Changing a nanobody's contacts with a DUF6626 family protein

The target is a DUF6626 family protein from Sphingomonadaceae, and the binder is a nanobody of 112 residues. The surface that the nanobody covers is built mostly from helices. It has a broad greasy patch of leucines with a phenylalanine, two acidic residues along one side, and a loop at the edge that carries basic residues and prolines. A binder therefore meets nonpolar and charged ground close together. Every structure and every outcome described here was computed by a model, and none has been tested in the laboratory.

The target sequence is: MIVDDIYTFFRAVGATSSHAQFSVQHMGHSRRYYDYLRCSRAQPNVRAVLRLALTLLDMALDSDLTPDQNRRASGLGKRAFAYVIRRCRPNHPSKR

The starting nanobody, which served as the first baseline, is: EVQLVESGGGLVQAGGSLRLSCVASGIISPGSLQAWYRQPPGNERDWVATIYRKFTEEADSVKGRFTVSRDNAKNTLYLQMNSLEPEDTATYYCWDFLPAIWGQGTLVTVSS

A model of the two together, with the target as the first chain:
């Protein structure tokens, strides 16, 4: 899952310290949301993935990351955008 | 209140080029998330390209032929379309993701 790869990256760069912090701070959901996604394999909410995508791309531009970390952040950000774009359809209400 | 207005569509021969423009009226943050979609006749809207700050991405079907860009000073989103094919015939829409708004569209017709 893209969200698992993003979580692993955020742990590696110090952007999160726990599943609960990741769920609340970076995904904008309840403390148990990331655990729910891992256990259920449900598709993550589009707005949550959008928040992750923007955070990743902002990190690639604004943070003191190594060149390897910058490439990883950019790649994950683009993958997260692809997820959002495929699920945000014209003429459909945004899904939560 | 933000409105998006597309322009630059028209009839073009296969192999030709067009540049589409999307002008935003109102306040849009520099580096906002914007995209181009297209709706071929009789089909659903398909994603074409996205821009966020300096990051861009184009759909595989148009990669290498289409380029998305933005002029923040003019509040204008562009789509440069090169090596046009009849399959590119569609109404092209710009989209601002936050706030979630659509333009009214501009028709591109590519003749063989």
């Amino acid at each position: 899952m893209i969200v698992d790869d993003i979580y692993t990256f955020f742990r590696a760069v110090g952007a999160t310290s726990s599943h609960a912090q990741f769920s609340v701070q970076h995904m904008g959901h309840s403390r148990r949301y990331y655990d729910y996604l891992r256990c259920s394999r449900a598709q993550p909410n589009v707005r949550a993935v959008l928040r992750l995508a923007l955070t990743l791309l902002d990190m690639a531009l604004d943070s003191d990351l190594t060149p390897d970390q910058n490439r990883r952040a950019s790649g994950l950000g683009k993958r997260a955008f692809a997820y959002v774009i495929r699920r945000c359809r014209p003429n459909h209400p945004s899904k939560r | 209140e933000v409105q998006l207005v597309e322009s630059g569509g028209g009839l073009v021969q296969a192999g030709g080029s067009l540049r589409l423009s999307c002008v935003a009226s109102g306040i849009i943050s520099p580096g906002s998330l914007q995209a181009w979609y297209r709706q071929p006749p009789g089909n659903e809207r398909d994603w074409v390209a996205t821009i966020y700050r300096k990051f861009t991405e184009e759909a595989d079907s148009v990669k290498g032929r289409f380029t998305v860009s933005r002029d923040n000073a003019k509040n204008t989103l562009y789509l440069q379309m090169n090596s046009l094919e009849p399959e590119d015939t569609a109404t092209y829409y710009c989209w601002d993701f936050l706030p979630a708004i659509w333009g009214q569209g501009t028709l591109v017709t590519v003749s063989s």

Residues are numbered sequentially along each chain, so the nanobody numbers do not follow an antibody numbering scheme. In the starting model, the second binding loop (CDR2) did much of the work. The binder's Y52 lay against the target's L54, L57, D58 and F81 and hydrogen-bonded to D58. Its R53 formed salt bridges with the target's D58 and D62, while K54 and F55 covered L61. From the first loop (CDR1), L33 touched F81. From the third (CDR3), W95 and F97 reached C88, and F97 also reached L50. In the framework, E44 paired with the target's R89, W47 touched I85 and W102 touched P90.

The first design carried F97P in CDR3. In the baseline, F97 lay against the target's L50 and C88. The change was predicted to be neutral, and the baseline stayed as it was. P97 kept L50 but lost C88, and the whole pose shifted. The binder's Y37 now hydrogen-bonded to the backbone of I85, and L98 touched L50. These new contacts may have made up for the lost aromatic ring.

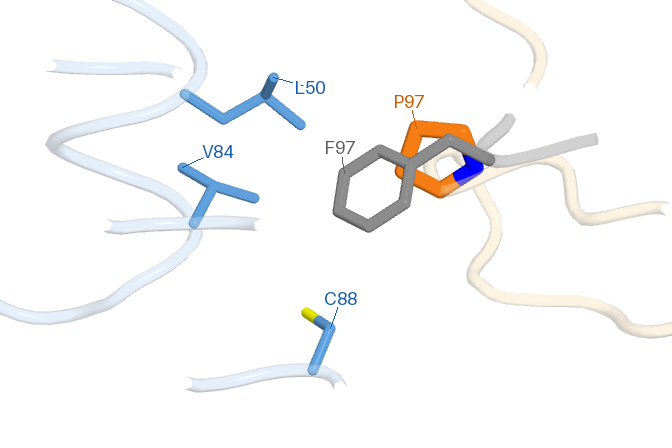
F97P in close-up, with the old side chain in gray, the new one in orange and the target's L50, V84 and C88 in blue. These views use one predicted model apiece and draw its polar contacts as dashes; the description keeps to bonds found in a majority of the models.

The next design combined F55V, F97V and L98M. F55 covered the target's L57 and L61, F97 covered L50 and C88, and L98 had no lasting contact. The combination was predicted to impair binding severely, and the baseline was kept. The model gave no dependable placement for this variant, so its new contacts cannot be described. Valine is much smaller than phenylalanine, and losing two aromatic rings at once may have left the greasy patch poorly covered, but the three changes cannot be separated.

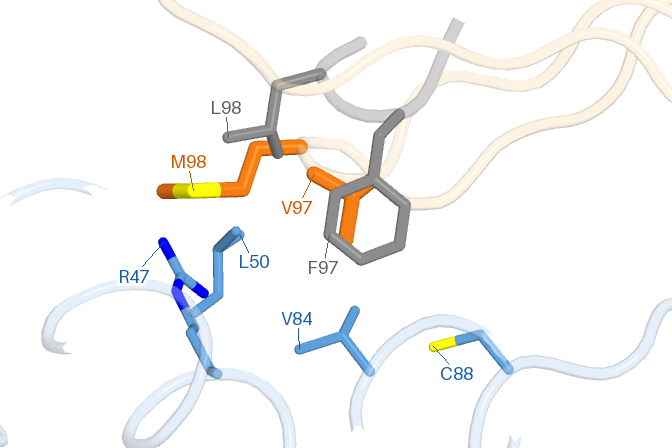
F97V and L98M in close-up, with the target's R47, L50, V84 and C88.

Y52W was then tried alone. Y52 touched the target's L54, L57, D58 and F81 and held a hydrogen bond to D58. The modelled interface deteriorated greatly, and the baseline did not change. Here too the model settled on no reliable pose. Tryptophan is aromatic like tyrosine, but it is bulkier and lacks the hydroxyl group, so either poor fit or the loss of that group could be to blame.

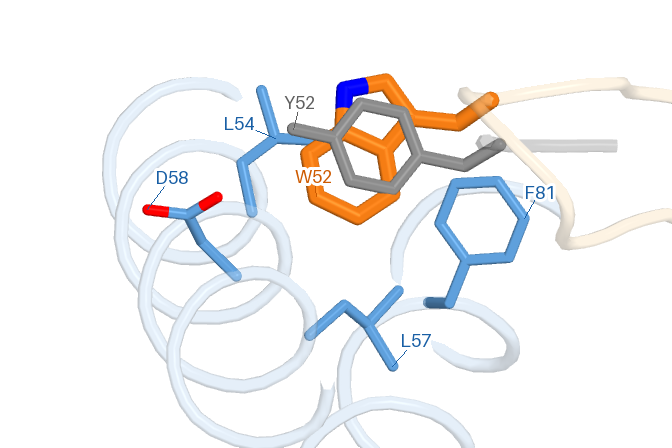
Y52W in close-up, with the target's L54, L57, D58 and F81.

Another single change, L33W, replaced a CDR1 leucine that touched the target's F81. It was predicted to be neutral, and the baseline was retained. W33 spread over L50, F81, V84 and I85, a clear gain in contacts. Why this brought no predicted benefit is not evident from the contacts, and it is a reminder that more contacts need not mean a better design.

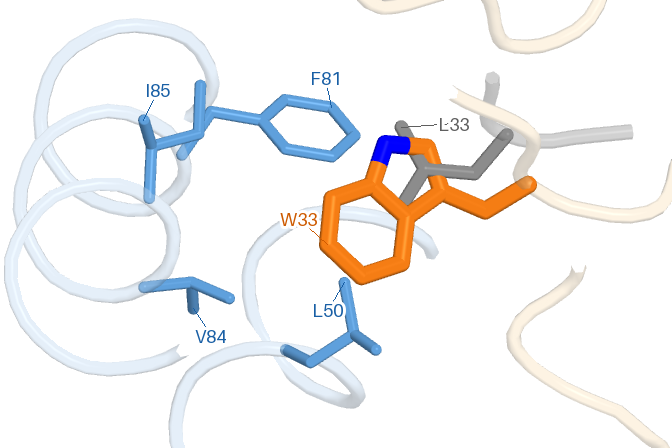
L33W in close-up, with the target's L50, F81, V84 and I85.

The following design paired Y52K with F55Y. Y52 contributed its contacts with L54, L57, D58 and F81 and its hydrogen bond to D58, while F55 covered L57 and L61. Together the changes were predicted to be strongly deleterious, and the baseline stood. No trustworthy pose emerged. Lysine could in principle attract the acidic D58, but it has no aromatic ring to lay on the leucines, which may have mattered more. The part played by F55Y is unknown.

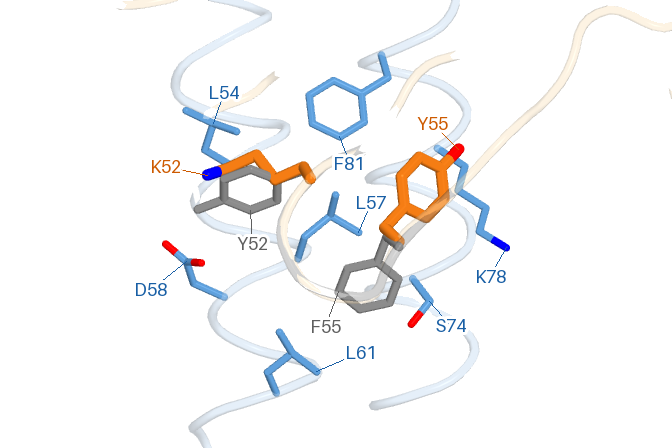
Y52K and F55Y laid onto the baseline's pose, with the target's L54, L57, D58, L61, S74, K78 and F81.

E57M altered the far end of CDR2, where E57 made only slight contact with the target's K78. The change was predicted to improve binding greatly, and it was carried forward into a new baseline. M57 lay against both K78 and F81, while F97 lost its contact with L50. Methionine is flexible and nonpolar, so it probably suited the ring of F81 better than a charged glutamate did, even though glutamate has the charge opposite to that of K78.

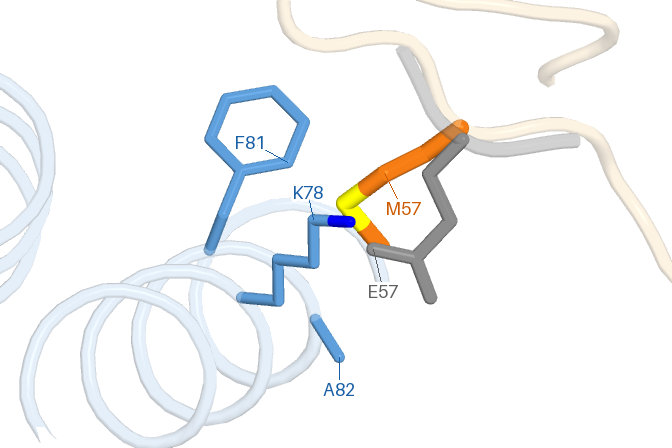
E57M in close-up, with the target's K78, F81 and A82.

On this baseline, R53S and F55L were tried together. R53 held the salt bridges with D58 and D62 and touched L61, and F55 lay against L57, L61 and S74. The modelled interface deteriorated sharply, and the baseline was unchanged. The variant had no dependable pose. Serine carries no charge to pair with the two acids, and leucine lacks an aromatic ring. Either loss could have contributed.

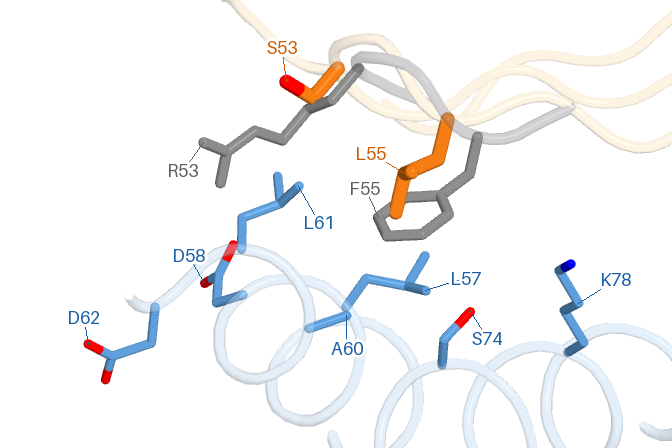
R53S and F55L in close-up, with the target's L57, D58, A60, L61, D62, S74 and K78.

The next design joined L33R, T50V and F97W. In the baseline, L33 touched the target's L50 and F81, while T50 and F97 each touched F81. This combination was predicted to be strongly deleterious, and the baseline was kept. R33 now touched only L54, V50 touched F81 and I85, and W97 touched V84 and I85. The last two residues were still well supplied with nonpolar contacts, so the charged arginine amid greasy residues is a plausible weak point, though no variant tested it alone.

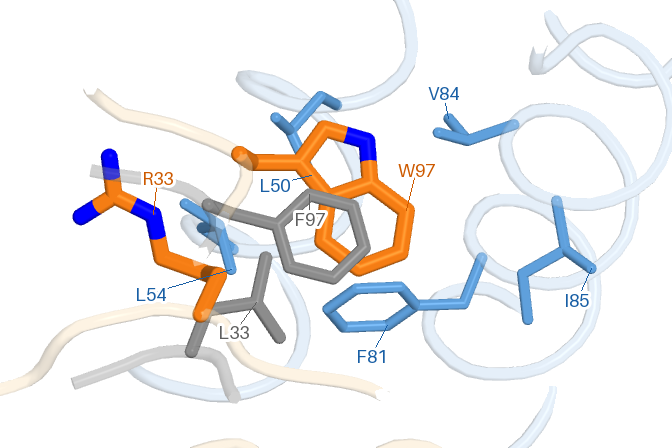
L33R and F97W in close-up, with the target's L50, L54, F81, V84 and I85.

F55Y and F97S came next. F55 lay against L57, L61 and S74, and F97 against F81. The pair was predicted to impair binding, and the baseline remained in place. Y55 kept L57 and L61, gained K78 and hydrogen-bonded to the backbone of L57, but lost S74. S97 had no lasting contact, and L33 no longer reached L50. Since Y55 was still well engaged, the small, polar S97 may have been the greater loss, but the pair does not prove it.

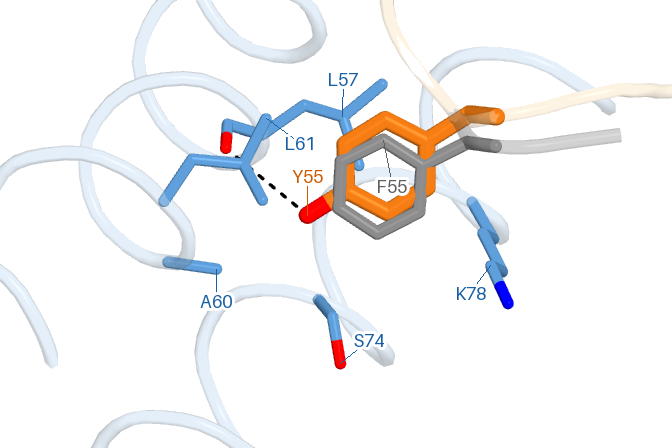
F55Y in close-up, with the target's L57, A60, L61, S74 and K78.

Three CDR2 changes, Y52S, K54G and M57R, were then combined. Y52 touched L54, L57 and D58 and hydrogen-bonded to D58, K54 touched L61, and M57 touched K78 and F81. The modelled interface became far worse, and the baseline was not replaced. No reliable pose was obtained. The design gave up two sizeable side chains and put a positive charge at position 57, near the positively charged K78. Any of these could have hurt.

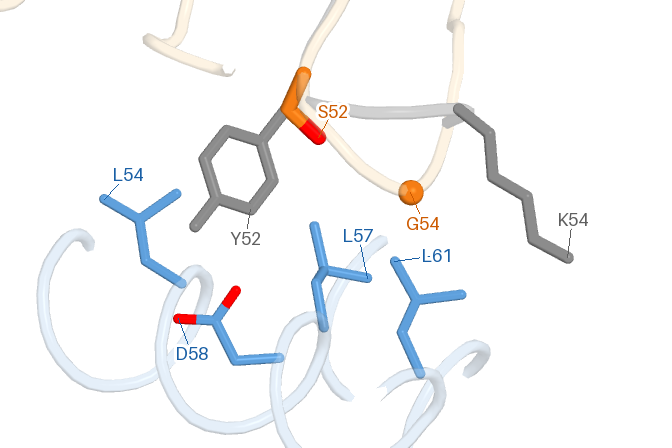
Y52S and K54G laid onto the baseline's pose, with the target's L54, L57, D58 and L61.

The design after that carried G31K and F97W. G31 had no lasting contact with the target, and F97 touched F81. Together they were predicted to be beneficial, and both were carried forward into the new baseline. K31 formed a salt bridge with the target's D58, W97 lay against L50, V84, I85 and C88, and L33 gained L54. A positive charge beside an acid and a large aromatic ring on a nonpolar patch are both reasonable sources of the gain, but their shares are unknown.

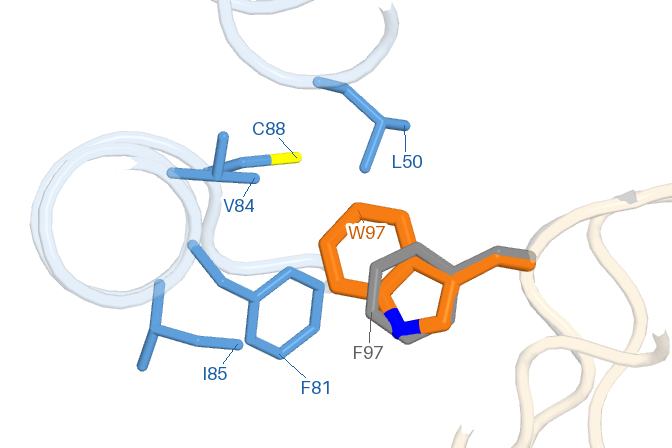
F97W in close-up, with the target's L50, F81, V84, I85 and C88.

Next came Q34L, P99K and A100E, at three positions that had no lasting contact with the target. The set was predicted to improve binding, and all three changes entered the baseline. L34 and K99 still made no lasting contact, while E100 formed a salt bridge with the target's R47. That pairing of opposite charges is the likeliest visible reason, although the other two changes could have acted in ways that contacts do not show.

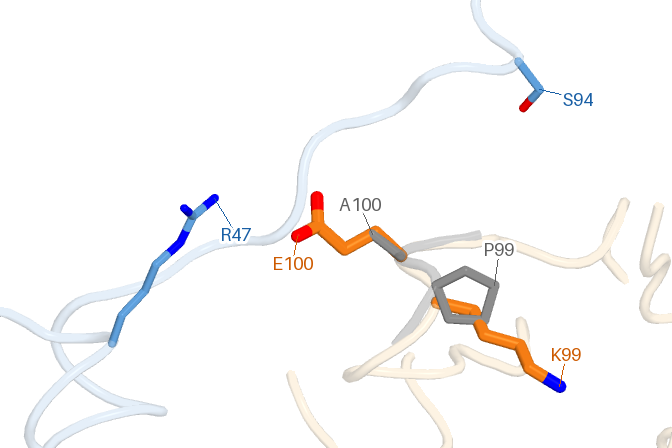
P99K and A100E in close-up, with the target's R47 and S94.

R53K, F55W and T56Y were then introduced together. R53 held its salt bridges with D58 and D62 and touched L61, F55 lay against L57, L61, S74 and K78, and T56 made slight contact with K78. The combination was predicted to be deleterious, and the baseline was left alone. K53 kept every contact of R53, and Y56 made none that lasted. W55 gave up S74 and K78 for F81, while L33 and M57 both lost F81. The bulk of tryptophan may have disturbed these neighbors.

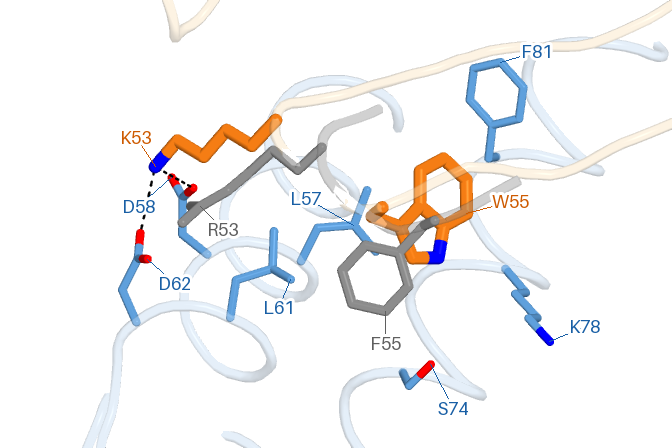
R53K and F55W in close-up, with the target's L57, D58, L61, D62, S74, K78 and F81.

Another pair, R53N and F55Y, changed the same two contact residues: R53, with its salt bridges to D58 and D62 and its contact with L61, and F55, which covered L57, L61, S74 and K78. Binding was predicted to be severely impaired, and the baseline was unaltered. N53 kept only L61, whereas Y55 kept all the contacts of F55 and added A60. The lost charge at position 53 is therefore the more likely cause.

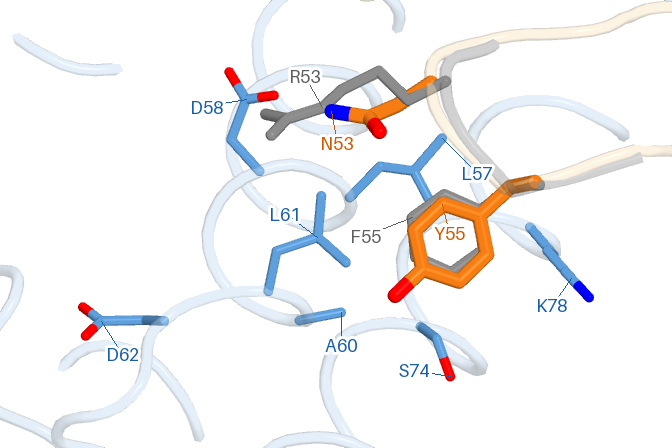
R53N and F55Y in close-up, with the target's L57, D58, A60, L61, D62, S74 and K78.

F55D tested position 55 alone, starting from the same contacts with L57, L61, S74 and K78. It was predicted to be deleterious, and the baseline was kept. D55 formed a salt bridge with K78 but lost L57, L61 and S74. One new charge pair apparently did not repay the loss of nonpolar contact.

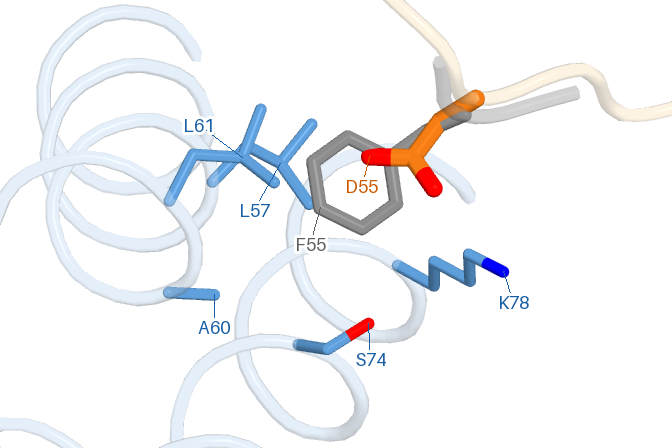
F55D in close-up, with the target's L57, A60, L61, S74 and K78.

E58Y changed a CDR2 residue that had no lasting contact with the target. It was predicted to be neutral, and the baseline stayed. Y58 made no lasting contact either, which fits the lack of effect.

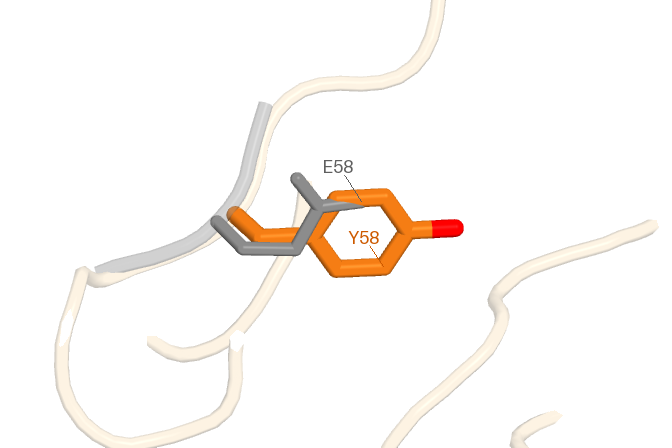
E58Y in close-up, with no target residue near enough to be drawn.

The best design overall was thus the baseline carrying E57M, G31K, F97W, Q34L, P99K and A100E, predicted to be far better than the starting nanobody. Its sequence is: EVQLVESGGGLVQAGGSLRLSCVASGIISPKSLLAWYRQPPGNERDWVATIYRKFTMEADSVKGRFTVSRDNAKNTLYLQMNSLEPEDTATYYCWDWLKEIWGQGTLVTVSS

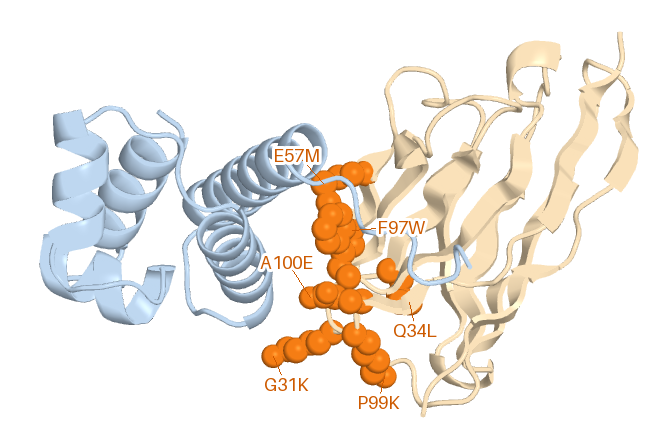
The whole complex, with the target in pale blue, the binder in pale orange and the side chains that differ from the start as orange spheres.

For this target, the predictions favor a binder whose CDR2 lies firmly on the helices. Position 52 seems to need tyrosine, which touches L54, L57 and D58 and hydrogen-bonds to D58. Tryptophan alone was strongly unfavorable there, and lysine and serine fared no better in combinations. Position 53 favors a positive charge facing D58 and D62. Designs with serine or asparagine there did very poorly, though position 55 changed each time. Position 55 favors phenylalanine over L57 and L61. Aspartate alone was worse, and no design with valine, leucine, tyrosine or tryptophan there did better, though each came with other changes. Position 57 favors a flexible nonpolar side chain such as methionine, near K78 and F81.

Around this core, position 97 can use a large aromatic side chain against F81, V84, I85, C88 and P90. Tryptophan there belonged to one improved design and one much poorer one, so its value depends on its partners. Position 33 accepts leucine or tryptophan, while arginine there appeared only in a failing combination. Charges seem useful where an opposite charge waits: K31 was modelled beside D58 and E100 beside R47, though both arrived with other changes. The framework contacts of E44 with R89, and of W102 with the loop from P90 to P93, were present in the best model but never varied, so their importance is untested. What the predictions advise against is trading nonpolar cover on the leucines for charge, removing the charge that faces the two acids, and assuming that a larger side chain or a longer list of contacts will bring a gain.